The starting design is a nanobody directed at an alpha/beta hydrolase family protein from Providencia. It is modelled lying across a helical face of the target and a neighbouring loop.

Target sequence: MSKDSPLERANNYVAVLKQLKNDYQHIVLLGGSEGALVTNLIVAQENFITASVALNVGGQYFINDVLYSIENNTPKEEIANSKEGFEQFAEAVKQKQLNNDQFVSGHGSKWWYEMLTIDNLKLIQSVKTPHLVIQTMADTNVDAHGTDNMMKQVRNTHVSYRSYQDLDHYFKDKDGQLHTEQIVTDIQHWYQTVTK

Starting nanobody: QVQLQESGGGLVEAGGSLRLSCLGSGLIFRYFNMGWFRQAPGKEREFVASITRNGGSTNYADSVKGRFTISRDNAKNTVYLQMSSLKPEDTAVYYCAGYISRTILVWGQGTQVTVSS

Structure prediction before any mutation:
Amino acid sequence: MSKDSPLERANNYVAVLKQLKNDYQHIVLLGGSEGALVTNLIVAQENFITASVALNVGGQYFINDVLYSIENNTPKEEIANSKEGFEQFAEAVKQKQLNNDQFVSGHGSKWWYEMLTIDNLKLIQSVKTPHLVIQTMADTNVDAHGTDNMMKQVRNTHVSYRSYQDLDHYFKDKDGQLHTEQIVTDIQHWYQTVTK
Amino acid sequence: QVQLQESGGGLVEAGGSLRLSCLGSGLIFRYFNMGWFRQAPGKEREFVASITRNGGSTNYADSVKGRFTISRDNAKNTVYLQMSSLKPEDTAVYYCAGYISRTILVWGQGTQVTVSS
């Protein structure tokens, strides 16, 4: 119940990681999707992490990722109504109108508020340790092109960005073939470059 | 915590009528389209009827057109399904749902409707 919060997840991980830093010279974080946002929350505030990788987190604001997903995964005749409904719901959440005992798609008010108010660009720009952002461009769960445009605004020399043109949210190509081995190899090369 | 609660189900003879109600929270009724779905034993849950959050548009499965009417009373946070000319094949658990999109939604608990021949 209390763990349905990206900020609380990040704080809980930080508490554990601070104990581990006494036993390990190098700590590397990888997170995908919501876990990538949690990774960004951690490394935006803590500089003892050796390196981190955030995969398919989406763009600056979660609302734009949801609206993109509605556009691409909703019957055409329903799209306008669904977008308007979500925009109004998101505003109500930001005004604290979702009660603690109300759940939408299995998520409570804290999760919705945090997701809809976190500025991912601000997090990425505040990172002080090597950080790799990865976005697959055939991703329809988040606004991949919006992520690409957001990353053009990043002026943080700690941050690297890599996009993959033909992979979906789950790292599969159009034929359903999984490409995680290639991505791991690319991450290893990046890691060696930034930690020498 | 129950966010949508159906009522009004039961046993009815073929040709008869029932009115289902679904009570929900004001937040759901303010921002969500409402719908009724049903699930017969051994079958997938299927769409029955929907009504937009503003009440301006309704939609029905072909199998219930002309026999079922969906309506909503946002002041009472309630959506209704008036069922008439009931057939044994209408037998199912009926679920109320509130939805913004096909992936952003809330389900009710379900109410049994049994139509005897």
């Amino acid at each position: 119940m209390s763990k349905d919060s990206p900020l609380e997840r990040a704080n809980n991980y930080v508490a554990v990681l601070k104990q581990l830093k006494n036993d390990y010279q190098h700590i590397v974080l990888l997170g995908g999707s919501e876990g990538a946002l949690v990774t960004n929350l951690i490394v935006a505030q803590e500089n003892f992490i050796t390196a981190s990788v955030a995969l398919n987190v989406g763009g600056q604001y979660f609302i734009n990722d949801v609206l993109y997903s509605i556009e691409n995964n909703t019957p055409k005749e329903e799209i306008a109504n669904s977008k308007e409904g979500f925009e109004q719901f998101a505003e109500a959440v930001k005004q604290k109108q979702l009660n603690n005992d109300q759940f939408v798609s299995g998520h409570g008010s804290k999760w919705w508020y945090e997701m809809l108010t976190i500025d991912n660009l601000k997090l990425i720009q505040s990172v002080k340790t090597p950080h790799l952002v990865i976005q697959t461009m055939a991703d329809t769960n988040v606004d991949a092109h919006g992520t690409d445009n957001m990353m053009k605004q990043v002026r943080n020399t700690h941050v690297s960005y890599r996009s993959y043109q033909d992979l979906d949210h789950y790292f599969k190509d159009k034929d359903g073939q999984l490409h995680t081995e290639q991505i791991v190899t690319d991450i290893q090369h990046w890691y060696q470059t930034v930690t020498k | 915590q129950v966010q949508l609660q159906e009522s009004g189900g039961g046993l009815v003879e073929a040709g008869g009528s029932l009115r289902l109600s679904c009570l929900g929270s004001g937040l759901i009724f303010r921002y969500f389209n409402m719908g009724w779905f049903r699930q017969a034993p051994g079958k997938e849950r299927e769409f029955v009827a929907s009504i937009t959050r503003n009440g301006g548009s309704t939609n029905y499965a072909d199998s219930v057109k002309g026999r079922f009417t969906i309506s909503r009373d946002n002041a009472k946070n309630t959506v209704y399904l008036q069922m008439s000319s009931l057939k044994p094949e209408d037998t199912a658990v009926y679920y109320c749902a509130g939805y913004i999109s096909r992936t952003i939604l809330v389900w009710g608990q379900g109410t049994q409707v049994t139509v005897s021949s």

Residues are numbered sequentially along each chain, not by an antibody scheme. All structures and effects described here come from computational prediction rather than measurement.

The binder's L27, Y31 and F32 in CDR1 and I100 in CDR3 gather around target F89, while binder I104 rests against target F86. At the polar end of the site, binder R53 and R102 form salt bridges with target E84 and E78, respectively. The end of CDR3 and the framework residues Q3 and S25 hold the target loop from Q102 to S105. Each mutant is built on, and compared with, the parent sequence, meaning the best design so far.

## Mutant 1: S57H

What is the predicted binding consequence of S57H?

Result: Improvement. The serine at this CDR2 position has no stable contact with the target, whereas histidine reaches target E77. Its longer, polar ring probably bridges a gap and suits the acidic surroundings. S57H joins the parent sequence.

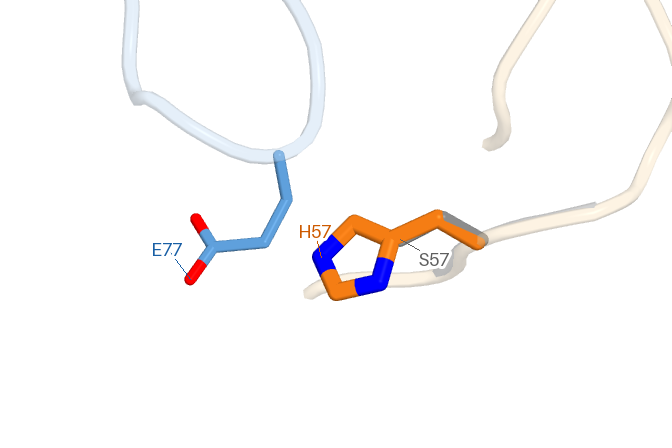
S57H beside target E77, with the old binder overlaid on the new pose, the old side chain in gray, the new one in orange and target residues in blue. Throughout, dashed lines are the polar contacts of just the one model drawn; the text follows the consensus of the predictions, so the two can differ.

## Mutant 2: I100Q

Should I100Q be considered a downgrade from the parent sequence in predicted binding?

Result: No, essentially a lateral move. In CDR3, isoleucine lies against target S82, F86 and F89. Glutamine keeps the F86 contact and the hydrogen bond from its own backbone to S82, and adds a hydrogen bond to the backbone of target G85. That bond may offset the lost packing. The parent keeps I100.

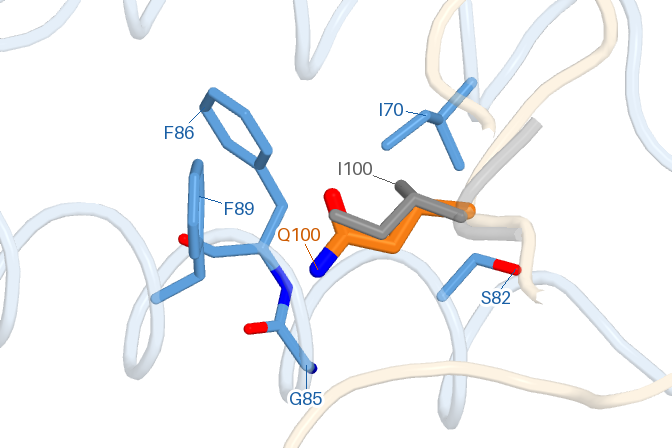
I100Q among target I70, S82, G85, F86 and F89.

## Mutant 3: I100T

Which way does the predicted affinity move with I100T?

Result: Nowhere; it stays about the same. The smaller threonine also retains the backbone bond to target S82 and the contact with F86, while giving up packing against S82 and F89. Binder L27 picks up target Q102. What glutamine and threonine both preserve may matter more than isoleucine's exact shape. The parent is unchanged.

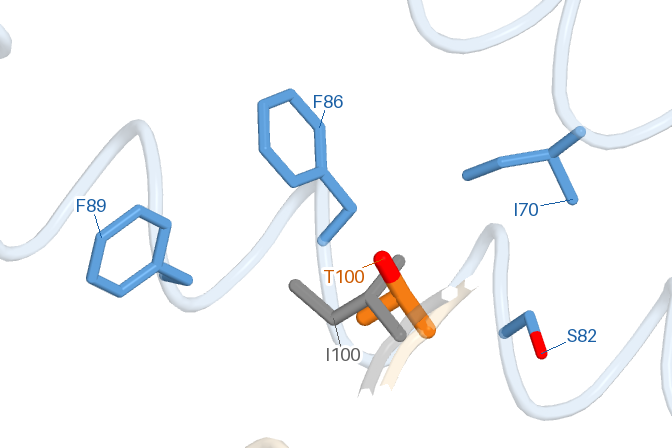
I100T with target I70, S82, F86 and F89.

## Mutant 4: Y99L

If Y99L is made, is binding expected to suffer?

Result: No, it should hold steady. This CDR3 tyrosine leans on target E78 and hydrogen-bonds to it, and leucine does neither. Binder T52 and I100 also lose their contacts with target N81 and S82, respectively. In exchange, binder H57 reaches E78, R53 bonds to the backbone of N81, and L27 meets target Q102. These shifts seem to balance, and Y99 stays.

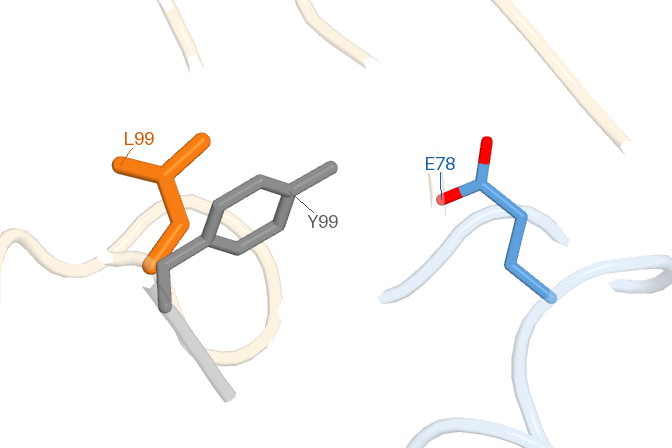
Y99L next to target E78.

## Mutant 5: N54S

How does N54S rank against the parent sequence in predicted binding?

Result: Level with it. The CDR2 asparagine only grazes target N81, and serine makes no lasting contact. Binder T52 also slips off N81. The asparagine side chain appears to contribute little, but replacing it gains nothing, so N54 remains.

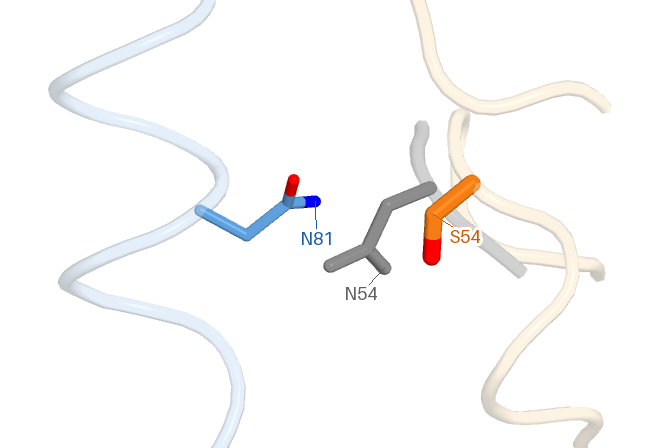
N54S near target N81.

## Mutant 6: Y31F/I100N

In brief, what does Y31F/I100N do to predicted binding?

Result: A steep decline. In the parent, binder Y31 covers target Q88, F89 and A92, and binder I100 adjoins the same patch. The mutant cannot be placed on the target with confidence, so there are no new contacts to interpret. Removing the CDR1 hydroxyl while putting a short polar amide in CDR3 may disturb this patch from both sides, but neither replacement can be blamed individually. Both are dropped.

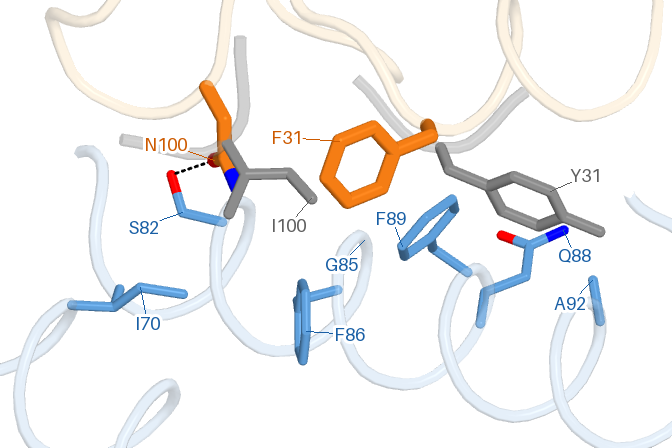
Y31F/I100N with target I70, S82, G85, F86, Q88, F89 and A92.

## Mutant 7: Y99W

Is Y99W predicted to be a downgrade from the parent sequence?

Result: Yes, a downgrade. Tryptophan loses tyrosine's hydrogen bond and packing with target E78. CDR1 contacts also rearrange, with binder I28 meeting target F89 and L98 as binder L27 leaves L98. Leucine gives up E78 at no evident cost, so that loss alone is an unlikely explanation. The bulkier indole may be harder to accommodate. The parent retains Y99.

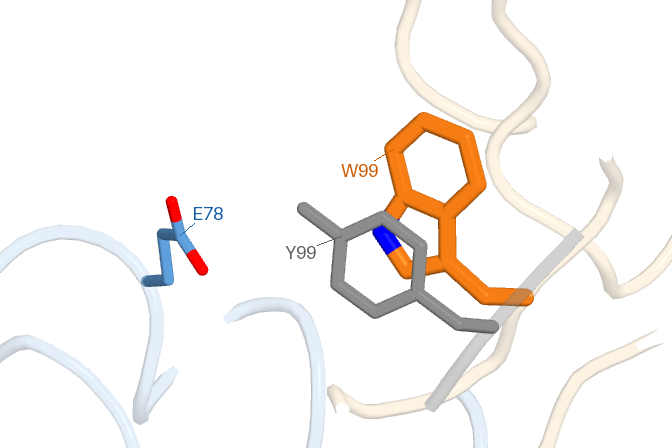
Y99W next to target E78.

## Mutant 8: S50Y

In which direction does S50Y shift the computed affinity?

Result: Sharply downward. The CDR2 serine scarcely reaches target E78, while tyrosine both presses against it and hydrogen-bonds to it. These added contacts do not explain the outcome. One possibility is that a large ring at the base of CDR2 crowds its neighbours. S50 is kept.

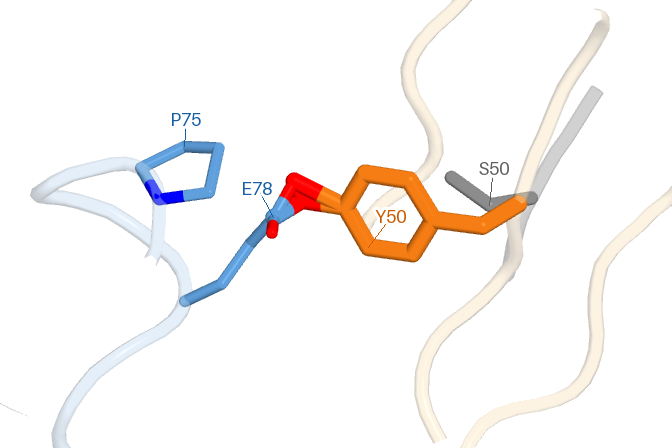
S50Y beside target P75 and E78.

## Mutant 9: L105Y

Would predicted binding suffer with L105Y?

Result: No, it would improve. This CDR3 position uses its backbone to hydrogen-bond with target S105. Tyrosine preserves that bonding and also settles against the serine. The broad ring plausibly adds contact area and shelters the bonds from water. The parent sequence now carries S57H/L105Y.

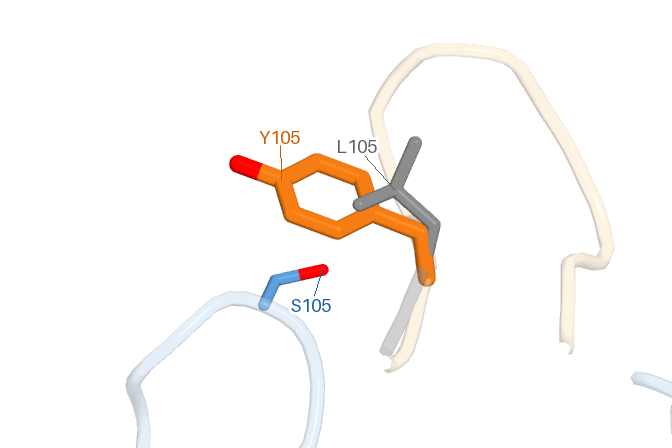
L105Y against target S105.

## Mutant 10: Y31L/Y105R

Where does Y31L/Y105R stand relative to the parent sequence in modelled binding?

Result: Far below it. In CDR1, leucine still touches target Q88 and F89 but loses tyrosine's contacts with G85 and A92. In CDR3, arginine keeps the backbone bonds to target S105 without the packing. Farther away, binder H57 leaves target E77, R53 stops resting on N81, and Y99 loses its hydrogen bond to E78. Flat rings may suit both sites better, though the cost cannot be divided between the replacements. Neither is kept.

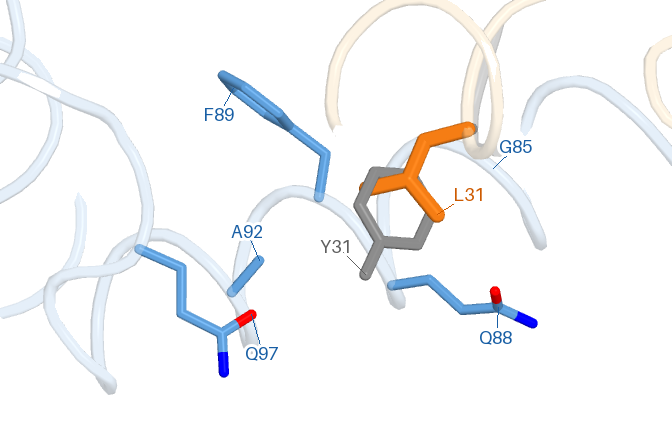
The Y31L replacement with target G85, Q88, F89, A92 and Q97.

## Mutant 11: Y31F/H57S

What verdict describes the predicted effect of Y31F/H57S on binding?

Result: Decline. Phenylalanine keeps target Q88, F89 and A92 but loses G85, and the return to serine gives up target E77. Binder I100 gains contact with F89, while Y99 no longer lies against E78. Undoing the helpful S57H could account for the drop, so the effect of Y31F itself remains uncertain. The parent keeps Y31 and H57.

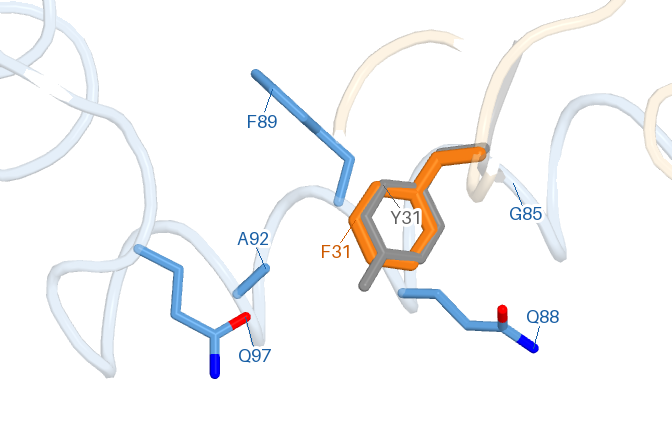
The Y31F replacement with target G85, Q88, F89, A92 and Q97.

## Mutant 12: I100F/T103D

Does I100F/T103D count as a downgrade in computed binding?

Result: No, an upgrade. In the current parent, binder I100 touches target S82 and F86. Phenylalanine spans G85, F86 and F89 while keeping the backbone bond to S82. Nearby in CDR3, aspartate makes the same backbone bond to target S105 as threonine does. Binder L27, I28 and I104 gain target A92, Q102 and V66, respectively, although binder Y31 loses A92.

An aromatic ring nestling against the target's phenylalanines is a plausible reason for the gain, but neither replacement is tested alone. Both enter the parent sequence.

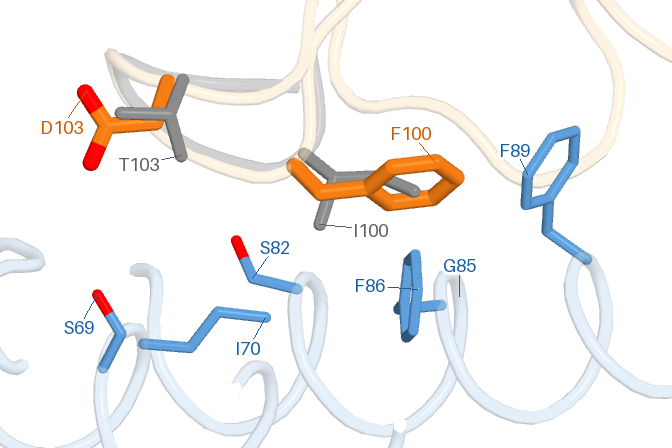
I100F/T103D with target S69, I70, S82, G85, F86 and F89.

## Mutant 13: N33H

Which way is affinity expected to go with N33H?

Result: Downward, by a large margin. The parent's CDR1 asparagine hydrogen-bonds to target S82. Histidine keeps such a bond and adds packing against N81 and S82, and binder R53 gains a bond to N81. However, binder L27, I28 and T52 lose target A92, Q102 and N81, respectively. The ring may be too large for this spot and push the loops out of place. N33 stays.

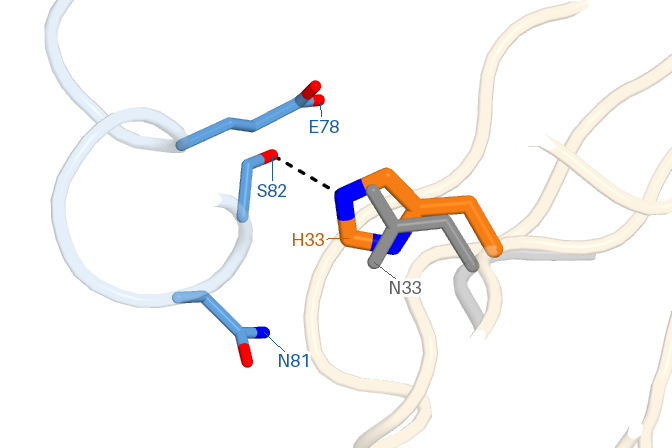
N33H beside target E78, N81 and S82.

## Mutant 14: R53S

If R53S is introduced, does modelled binding suffer?

Result: No, it holds roughly steady. The CDR2 arginine stretches over target N81, E84 and G85 and forms a salt bridge with E84. Serine offers only a hydrogen bond to N81, and binder N54 loses its backbone bond to that residue. The salt bridge seems dispensable, perhaps because water competes well for charges at the edge of an interface. The parent keeps R53.

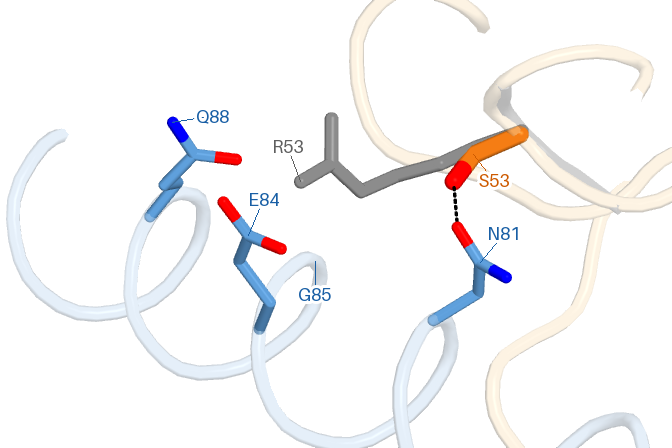
R53S with target N81, E84, G85 and Q88.

## Mutant 15: Y99L/I104V

How should Y99L/I104V be ranked against the parent sequence for predicted binding?

Result: Below it. Leucine again loses target E78, which binder H57 and N59 now contact. Valine, one carbon shorter than isoleucine, no longer reaches the hydrophobic cluster of target V66, F86 and W112. CDR1 contacts with target G85 and Q102 also disappear. Since Y99L alone is neutral in an earlier parent, I104V is the likelier cause, though it is not tested separately. Neither replacement is adopted.

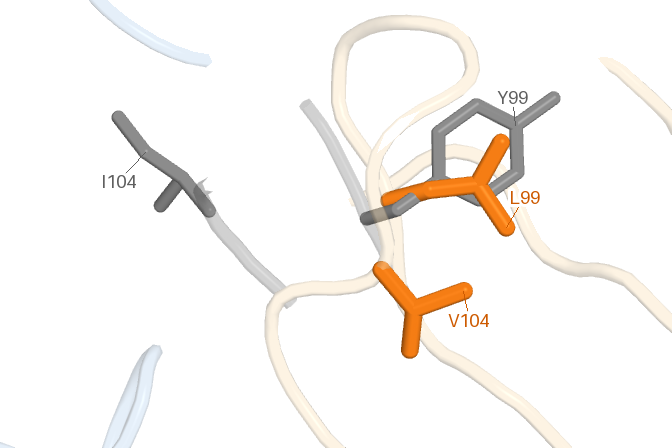
Y99L/I104V with the old binder overlaid on the new pose and no target residue near enough to be drawn.

## What the target wants from a binder

The best design overall is mutant 12, which carries S57H/I100F/T103D/L105Y. Its predicted binding is far better than that of the starting design, and its interface is modelled with confidence.

Final sequence: QVQLQESGGGLVEAGGSLRLSCLGSGLIFRYFNMGWFRQAPGKEREFVASITRNGGHTNYADSVKGRFTISRDNAKNTVYLQMSSLKPEDTAVYYCAGYFSRDIYVWGQGTQVTVSS

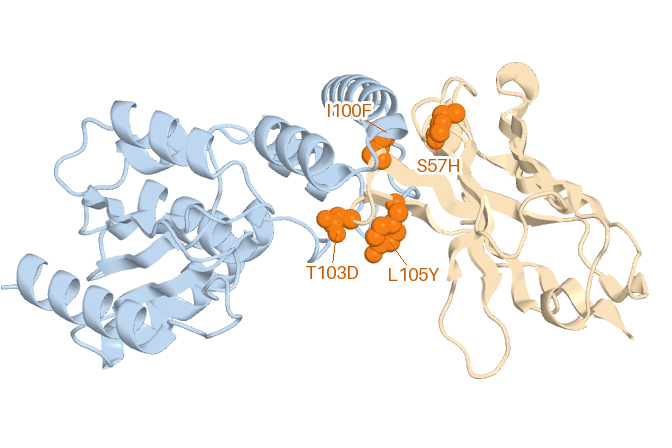
The final complex, with the target in pale blue, the binder in pale orange and the side chains that differ from the start as orange spheres.

The predictions favor a hydrophobic centre built around target F86 and F89. Binder L27, Y31, F32 and F100 surround F89, and I104 appears to need its full length to reach target V66, F86 and W112. Position 100 tolerates glutamine or threonine, but the best design has phenylalanine there, introduced together with D103. Tyrosine is the safest choice at 31, although its replacements are only tested in pairs.

At the edges, the predictions favor histidine at binder position 57 against target E77, and tyrosine at 105 over the backbone bonds to target S105. Binder Q3 and S25 continue to hold the same target loop. Positions 53 and 54 each accept serine with little predicted change.

The main thing to avoid is extra bulk facing the target's E78, N81 and S82. The predictions prefer a small serine at binder position 50, a compact asparagine at 33, and tyrosine or leucine over tryptophan at 99. Larger rings at 33 and 50 make more local contacts, yet predicted binding falls sharply.